# Fitting an antibody to a Burkholderia RNA-binding protein

A histidine stands at the start of a short strand, its ring able both to form hydrogen bonds and to lie flat against other side chains. It belongs to the target, an RNA-binding protein from an unclassified Burkholderia, of which the sequence below may be a single domain.

Target: MSDQTMPGVPGMVSIGRNTAMRLMIGNLPPDTSDEDLREFVNKYMPVEFASITHIDVEGEHPSVLLEVCGAEHVLLAEMQRRFHHLYWKGCELTAHVMLFSE

Starting antibody Fv: VH: EVQLVQSGAEVKKPGESLKISCQSSGYTSTHFWIGWVRQMPGKGLEWMGIIFLGDSDTRYSPSFQGQVTISADKSISTAYLQWSSLKASDTAMYYCVRDDDDAGDDAYAYWGQGTLVTVSS VL: AIQLTQSPSSLSASVGDRVTITCRASQGIGDAFAWYQQKPGKAPKLLIYDVDTLESGVPSRFSGSGSGTDFTLTISSLQPEDFATYYCQQHFGGTATFGGGTKVEIK

Computed backbone of the complex, before any changes:
């Protein structure tokens, strides 16, 4: 965490980002689109996604990692409780709040 | 087609234990939630908690956490609500409930017939 | 926990009247919201889920609306069989809460 800059290099790197929280939803139907995800999630919570990252797209049970604009831990924890073991399009979903350092 | 059948009415004294049951039929999977709802005489509906039969993932209302035990026996598609020591204030109608698991909706489409529990000296 | 404030607690209306019942959540719940009808001596019955979607077999005179924290059940033309107590429910965050109920009495 040291503030190491080379002599003559302008600017200091500011550590202004906190730990990013994202929601992983797993065991999705194959070929789930971003539009499907937005419609489904917004049925329970009107949110805007900052990003959608698809994981194991070639697999039988793909996952997505969702970054929600302005989300706090309480909101994501409530989303986790809503989606974990929820049936959607014949699939029983998994849901977990994931912590990432940036 | 899904039906929830509850155990019969109970008359108990304070301090006694009790376990009431809710059996789901018309569906062979154990991948569904059963919830419990209390209705005290002349009062409204109170959500108590919910259990996933597949792995016994159990969630309680803060008002009922530590006051009752929700459990399941997935081999017979049955959920239970249990008291270790009944109080007179436990006198109520108890409903078990289940959602329609194909729509992604946790509203309770299916209700048991209710189990009346009377706790009096 | 999310609190639901239902109003009015009771009302009286005539057959044919338009009836409106409101429910306010203590925080935003998206569309994780349902309405139930309970007649004396019977288990509650689901009427509306996802704020505005009628359950199968529910007459079209029932409708739901709202968003965020403010939700409304409307009966467009009250019938004698609509004499009941109505409950709202939120199910946001994997747990649920019911409103206090609204008893609808026919004059």
């Amino acid at each position: 965490m040291s503030d190491q800059t080379m002599p003559g290099v302008p600017g200091m790197v500011s550590i202004g980002r906190n730990t990013a929280m994202r929601l992983m939803i797993g065991n999705l139907p194959p070929d789930t689109s971003d539009e499907d995800l937005r419609e489904f999630v917004n049925k329970y919570m009107p949110v805007e996604f900052a990003s959608i990252t698809h994981i194991d797209v070639e697999g039988e049970h793909p996952s997505v990692l969702l970054e929600v604009c302005g989300a706090e831990h309480v909101l994501l924890a409530e989303m986790q409780r809503r989606f974990h073991h929820l049936y959607w399009k014949g699939c029983e979903l998994t849901a977990h709040v994931m912590l990432f350092s940036e | 087609e899904v039906q929830l059948v509850q155990s019969g009415a109970e008359v108990k004294k304070p301090g006694e234990s009790l376990k009431i049951s809710c059996q789901s039929s018309g569906y062979t999977s154990t991948h569904f939630w059963i919830g419990w709802v209390r209705q005290m005489p002349g009062k409204g509906l109170e959500w108590m908690g919910i259990i996933f039969l597949g792995d016994s993932d159990t969630r309680y209302s803060p008002s009922f956490q530590g006051q009752v035990t929700i459990s399941a026996d997935k081999s017979i598609s049955t959920a239970y609500l249990q008291w270790s020591s009944l109080k007179a204030s436990d006198t109520a109608m108890y409903y078990c409930v289940r959602d329609d698991d194909d729509a992604g909706d946790d509203a309770y489409a299916y209700w048991g017939q209710g189990t009346l529990v009377t706790v009096s000296s | 926990a999310i609190q639901l404030t239902q109003s009015p607690s009771s009302l009286s209306a005539s057959v044919g009247d338009r009836v409106t019942i409101t429910c306010r959540a203590s925080q935003g719940i998206g569309d994780a919201f349902a309405w139930y009808q309970q007649k004396p001596g019977k288990a509650p019955k689901l009427l509306i889920y996802d704020v505005d979607t009628l359950e199968s077999g529910v007459p079209s005179r029932f409708s739901g609306s709202g968003s965020g924290t403010d939700f409304t059940l409307t009966i467009s033309s009250l019938q004698p069989e609509d004499f009941a107590t109505y409950y709202c429910q939120q199910h946001f965050g994997g747990t649920a809460t019911f409103g206090g109920g609204t008893k609808v009495e026919i004059k």

All structures and outcomes here come from a model's predictions, and real binding may differ. The prefixes H: and L: mark the antibody's heavy and light chains, each numbered sequentially, and residues without a prefix belong to the target.

The histidine is His85. It follows His84, in a loop, and shares its strand with Leu86 and Tyr87, while Glu92 lies in another strand. Lys43, Tyr44, Arg81 and Arg82 form the helical part of the site. The model cannot place the starting antibody on the target with confidence. That design is the first running best, and each candidate is built from and compared with the running best of the moment.

## The loops of the two chains

The first candidate combines H:Asp57Gly in CDR-H2 with L:Ala32Ser in CDR-L1. With no reliable pose, neither original residue has known contacts. The pair scores below the starting design and is dropped. Its placement is also uncertain, so the structure offers no explanation.

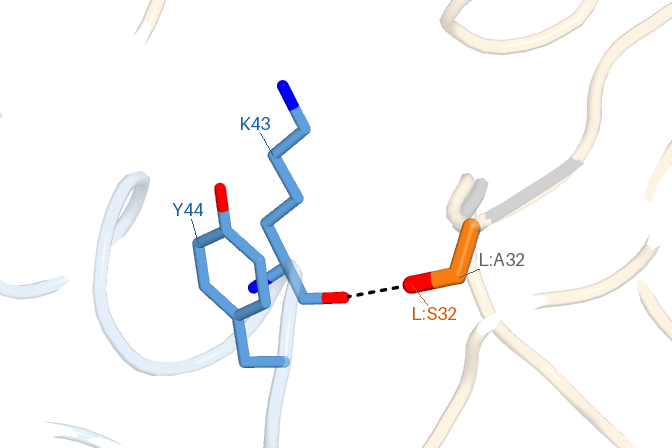
L:Ala32Ser near Lys43 and Tyr44, with the old binder laid onto the new pose; in the close-ups the old side chain is gray, the new one orange and the target's residues blue. In every panel, a dashed line is a polar contact in that particular model; a bond that most other predictions lack is treated as absent in the text.

Next come H:Asp102Glu in CDR-H3 and L:Gly94His in CDR-L3, again at positions with no known partners. Together they are expected to help, and the candidate becomes the running best. A defined pose now appears, in which L:His94 hydrogen-bonds to the backbone of His84 and rests against Leu86. H:Glu102 makes no lasting contact. The histidine is the likelier contributor, since it supplies a polar ring where glycine had no side chain, but the mutations are not tested separately.

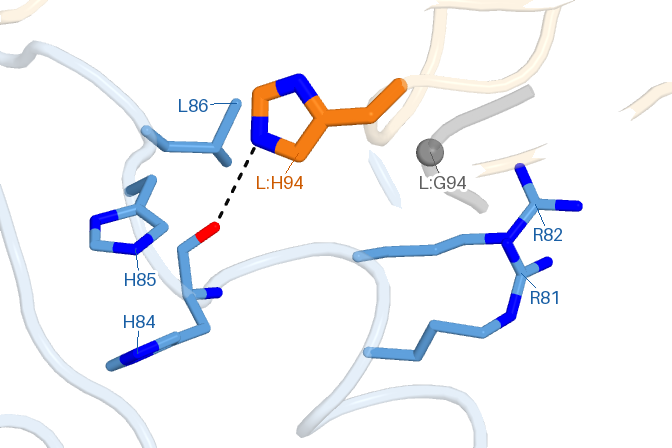
L:Gly94His with Arg81, Arg82, His84, His85 and Leu86, the old binder laid onto the new pose.

## The surface around Tyr44

L:Ala32Leu enlarges a CDR-L1 side chain that lies against Tyr44. This single mutation scores above the running best and is kept. Leucine reaches Lys43 as well as Tyr44, and it probably covers more of the tyrosine ring and the hydrocarbon stem of the lysine than a methyl group can. Elsewhere, H:Asp106 gains a hydrogen bond to Tyr44, while L:Asp31 loses a backbone-to-backbone bond with Lys43.

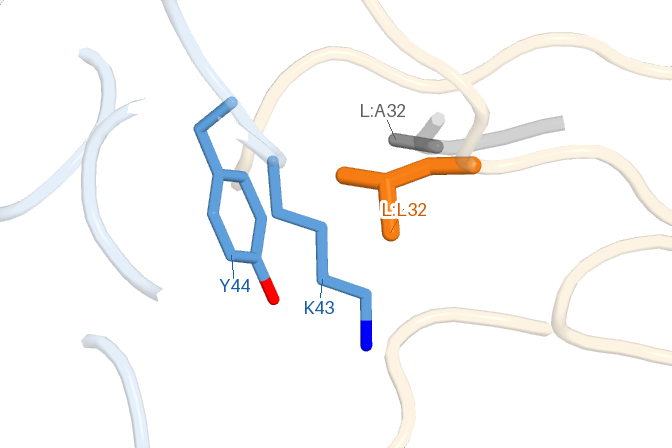
L:Ala32Leu beside Lys43 and Tyr44.

H:Asp101Pro/H:Asp105Pro replaces two acidic residues in CDR-H3. The first packs against Tyr87, and the second has no consistent partner. The prediction improves, so both prolines are carried forward. H:Pro101 keeps the Tyr87 contact, H:Pro105 grazes Tyr44, Leu86 and Tyr87, and the bond from H:Asp106 disappears. Such small contact changes explain little. The prolines may stiffen the loop, or suit this aromatic and aliphatic surface better than carboxylates do.

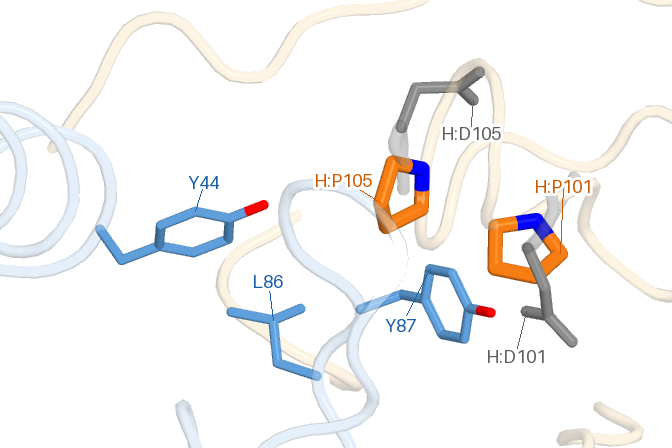
H:Asp101Pro and H:Asp105Pro with Tyr44, Leu86 and Tyr87.

## The strand face and the edge of the site

H:Phe52His alters a CDR-H2 ring that sits against His85 and Glu92. The candidate scores about level with the running best, and phenylalanine stays. Histidine preserves the packing on His85 and forms a hydrogen bond to Glu92. That bond may only repay the cost of taking polar groups out of water, leaving the two rings roughly equivalent.

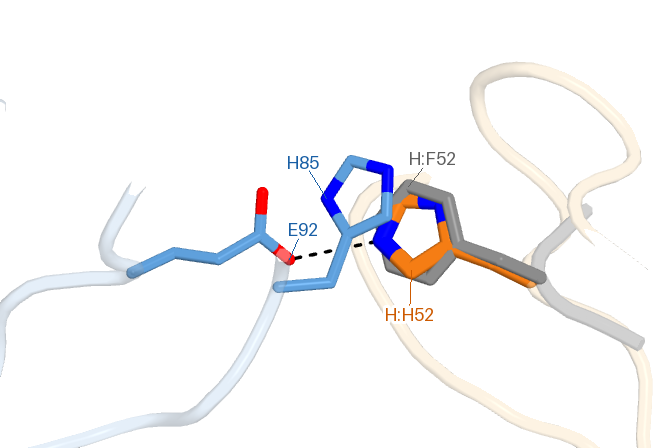
H:Phe52His next to His85 and Glu92.

In L:Gly30Pro/L:Thr95Ala, the CDR-L1 glycine only brushes Lys43, whereas the CDR-L3 threonine hydrogen-bonds to Arg81. The pair is expected to hurt badly and is discarded. Proline still just brushes Lys43, but alanine has no hydroxyl to offer Arg81, and the neighbouring L:His94 loses its hold on both His84 and Leu86. A displaced CDR-L3 is a plausible cause, although strain from the proline cannot be excluded.

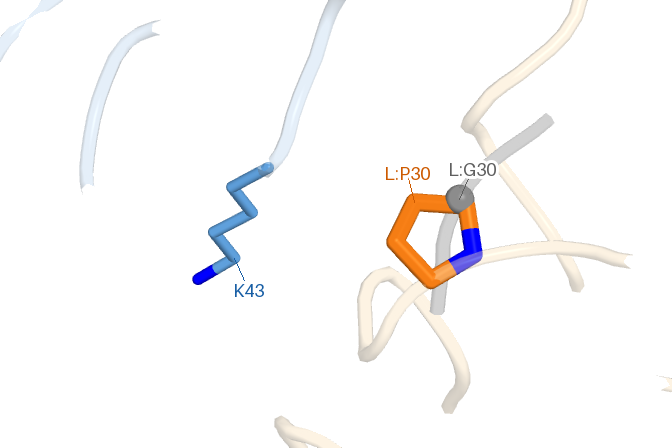
L:Gly30Pro near Lys43.

## His85 and the neighbouring arginines

H:Asp55Ile/L:Gly93Asp acts on both chains. The CDR-H2 aspartate hydrogen-bonds to His85 and packs against it, and the CDR-L3 glycine makes glancing contact with Tyr44, Arg81 and Arg82. This candidate scores far below the running best and is set aside. The model can no longer place the antibody reliably. Isoleucine cannot reproduce the side-chain hydrogen bond, and an aspartate may be too bulky for the space at L:93, however attractive the nearby positive charges look.

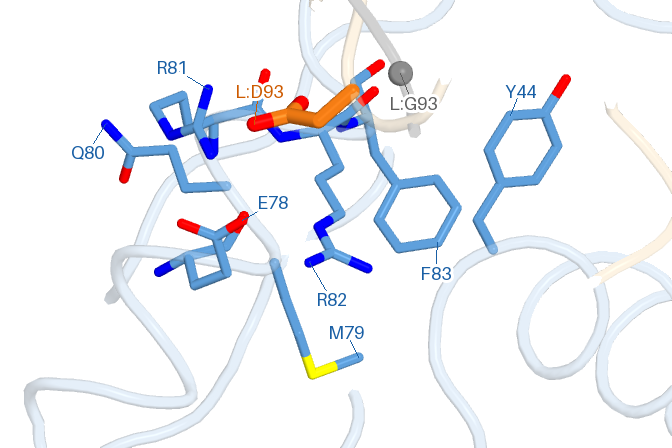
L:Gly93Asp with Tyr44, Glu78, Met79, Gln80, Arg81, Arg82 and Phe83, the variant laid onto the earlier design's pose.

H:Asp55Val/L:Phe92Val changes the same partner of His85, along with a CDR-L3 phenylalanine that leans on Arg82. Here too the prediction is much worse, and neither mutation is kept. Again no dependable pose emerges. Both candidates with a hydrophobic residue at H:55 lose their placement, which suggests that His85 needs a polar partner. Each carries a second mutation, however, and valine at L:92 may simply be too short to reach Arg82.

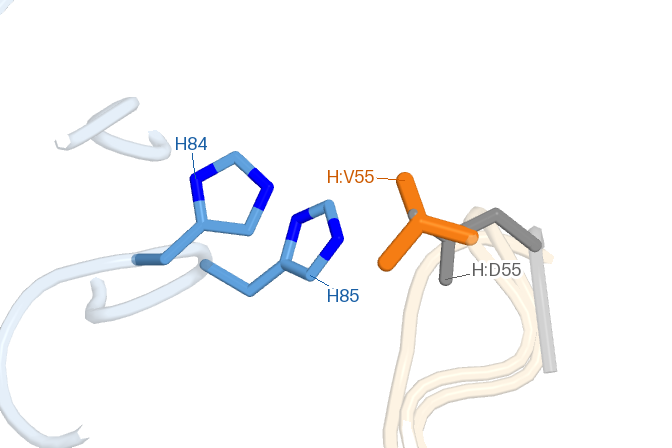
H:Asp55Val near His84 and His85, the variant laid onto the earlier design's pose.

## The light chain at Lys43

L:Asp31Asn/L:Asp50Ser removes negative charges from CDR-L1 and CDR-L2, where both aspartates touch Lys43 only lightly. A large drop follows in the prediction, and the running best stands. Asparagine retains the slight contact, serine has no steady one, and L:Leu32 no longer packs against Lys43, though H:Pro105 settles onto Leu86. Charges attract over a distance, so the aspartates may do more to hold the lysine than their sparse contacts imply.

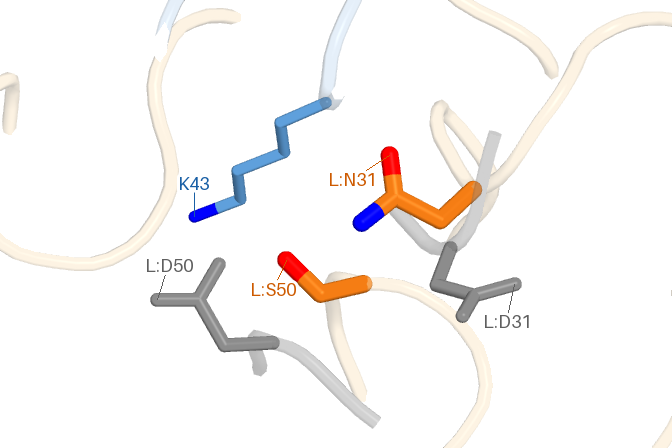
L:Asp31Asn and L:Asp50Ser around Lys43.

L:Gly30Ser/L:Phe92Leu revisits the glycine that skims Lys43 and the phenylalanine on Arg82. It scores above the running best and takes its place. L:Ser30 packs against Lys43 and hydrogen-bonds to its backbone, while L:Leu92 keeps Arg82 and adds Tyr44. A small polar side chain seems to suit the first position, and a branched one may fit between the tyrosine and arginine better than a flat ring. Either or both could account for the gain.

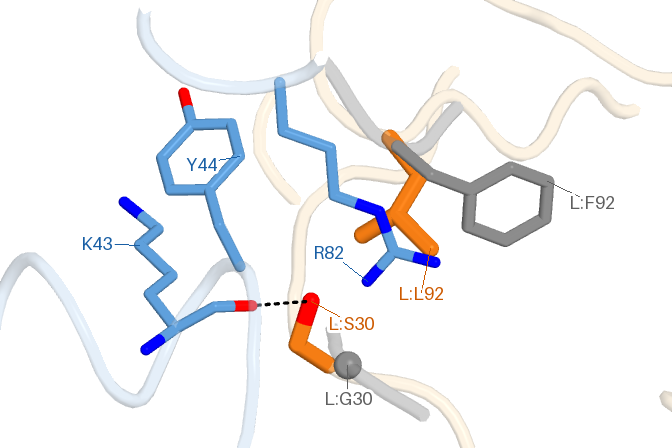
L:Phe92Leu and L:Gly30Ser with Lys43, Tyr44 and Arg82.

## Arg81 and the periphery

H:Arg59Gln changes a CDR-H2 residue that packs against Arg81 and hydrogen-bonds to its backbone. Little difference is expected, and arginine is retained. Glutamine preserves both interactions and adds another hydrogen bond to Arg81. The position evidently does not need a positive charge.

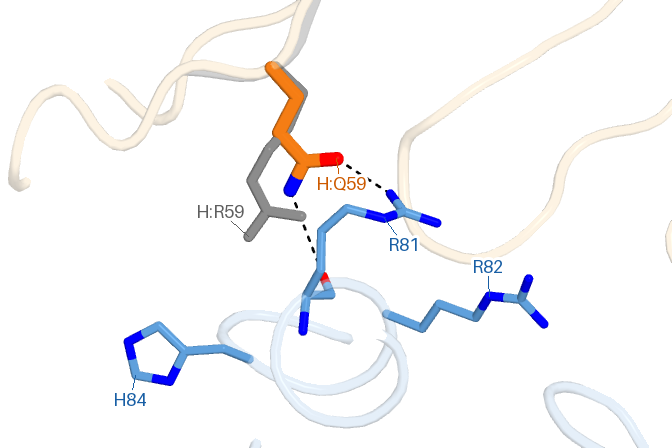
H:Arg59Gln with Arg81, Arg82 and His84.

H:Phe32Tyr/L:Thr53Lys involves residues in CDR-H1 and CDR-L2 that have no regular contact with the target. The result is essentially a tie, and the running best is unchanged. Neither replacement engages the target, which probably explains why the added hydroxyl and charge matter so little.

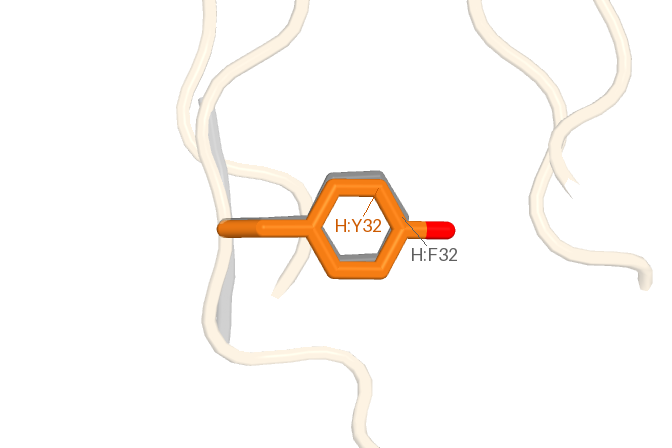
H:Phe32Tyr, with no target residue close enough to be drawn.

## Contacts with the target's backbone

L:Ser30Trp/L:His94Tyr puts larger aromatic groups at two hydrogen-bonding positions. The serine bonds to the backbone of Lys43, and the histidine to that of His84 while packing on Leu86. These mutations are expected to hurt severely and are not adopted. The pose becomes uncertain. Either ring could be too large for its place or unable to make the original bond.

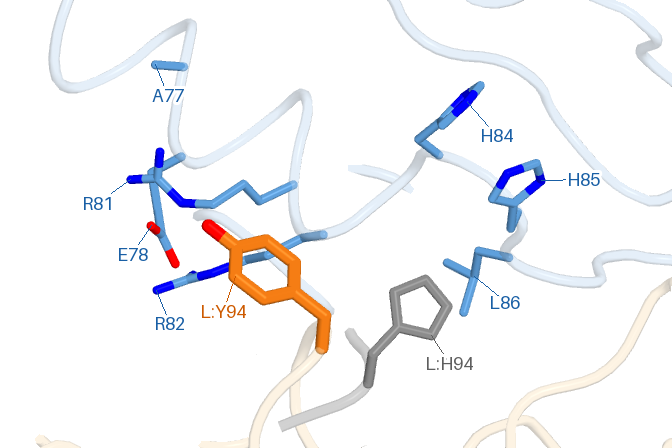
L:His94Tyr with Ala77, Glu78, Arg81, Arg82, His84, His85 and Leu86, the variant laid onto the earlier design's pose.

L:Ser30Gly/L:His94Gly returns those same two backbone partners to their starting identities. The candidate falls far below the running best and is rejected. L:Gly30 has no stable contact, L:Gly94 merely grazes Arg82, and L:Leu92 comes away from Tyr44 and Arg82. A new salt bridge between L:Asp50 and Lys43 does not compensate. Since earlier running bests carry glycine at L:30, the loss of the histidine is the stronger suspect.

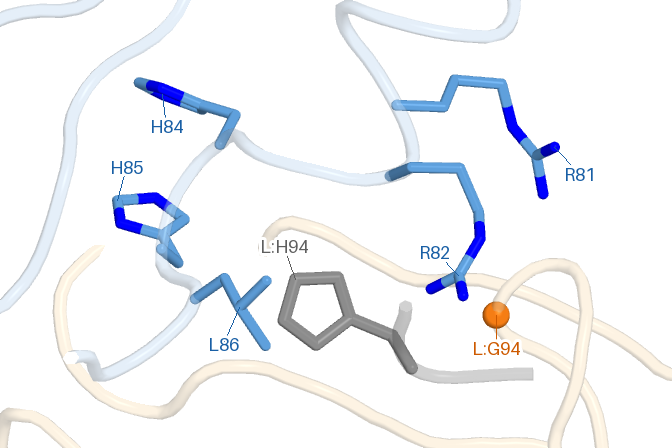
L:His94Gly with Arg81, Arg82, His84, His85 and Leu86.

H:Arg59Lys keeps the positive charge on the residue that packs against Arg81 and bonds to its backbone. It scores far below the running best, so arginine remains. Lysine makes only faint contact with Arg81, and H:Asp55 stops packing against His85, although the L:Asp50 salt bridge to Lys43 appears again. Arginine and glutamine both end in flat hydrogen-bonding groups, whereas lysine ends in a compact amine. Geometry therefore seems to matter more here than charge.

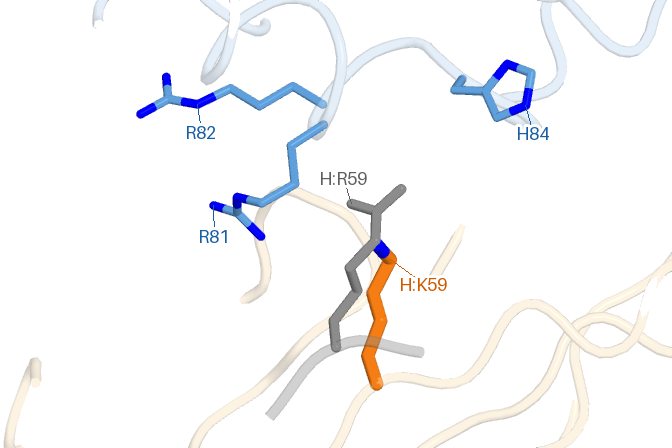
H:Arg59Lys with Arg81, Arg82 and His84.

## The assembled interface

The best design overall is the one reached with L:Gly30Ser/L:Phe92Leu. It also carries H:Asp101Pro, H:Asp102Glu, H:Asp105Pro, L:Ala32Leu and L:Gly94His. It scores far above the starting antibody, and its interface is predicted with confidence.

Final design: VH: EVQLVQSGAEVKKPGESLKISCQSSGYTSTHFWIGWVRQMPGKGLEWMGIIFLGDSDTRYSPSFQGQVTISADKSISTAYLQWSSLKASDTAMYYCVRDDPEAGPDAYAYWGQGTLVTVSS VL: AIQLTQSPSSLSASVGDRVTITCRASQGISDLFAWYQQKPGKAPKLLIYDVDTLESGVPSRFSGSGSGTDFTLTISSLQPEDFATYYCQQHLGHTATFGGGTKVEIK

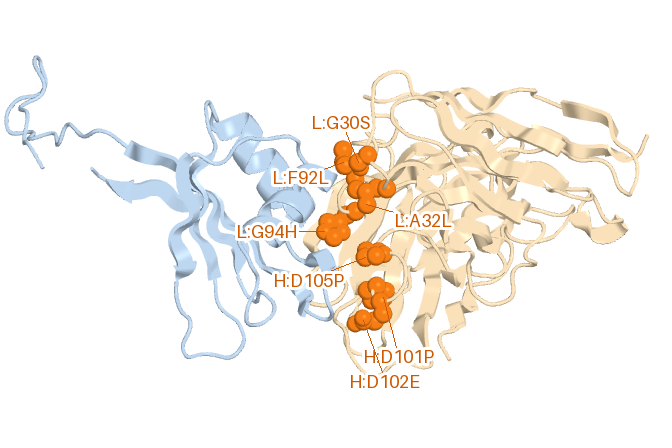
The whole final complex, with the target pale blue, the binder pale orange and the side chains that differ from the start as orange spheres.

On the strand face, the predictions favor enclosing His85 with rings and polar groups. H:Trp33 packs against it and bonds to its backbone, H:Asp55 supplies a hydrogen bond, and H:Asp57 and H:Phe52 add packing, with histidine serving about equally well at H:52. H:His31 hydrogen-bonds to Tyr87 and Glu92, and H:Pro101 rests on Tyr87. H:His31 and H:Trp33 are never varied, so their importance is inferred from the pose alone.

On the helices, the predictions favor leucines at L:32 and L:92 to cover Tyr44 and its basic neighbours, with acidic residues retained near Lys43. They also favor three well-fitted partners for the target's backbone: serine at L:30 for Lys43, arginine or glutamine at H:59 for Arg81, and histidine at L:94 for His84.

The clearest substitution to avoid is lysine at H:59. Paired mutations also argue, less directly, against hydrophobic residues at H:55, aspartate at L:93, valine at L:92, proline or tryptophan at L:30, and replacing L:His94 or L:Thr95. Throughout, an extra hydrogen bond or salt bridge is expected to count for less than preserving this fit across both chains.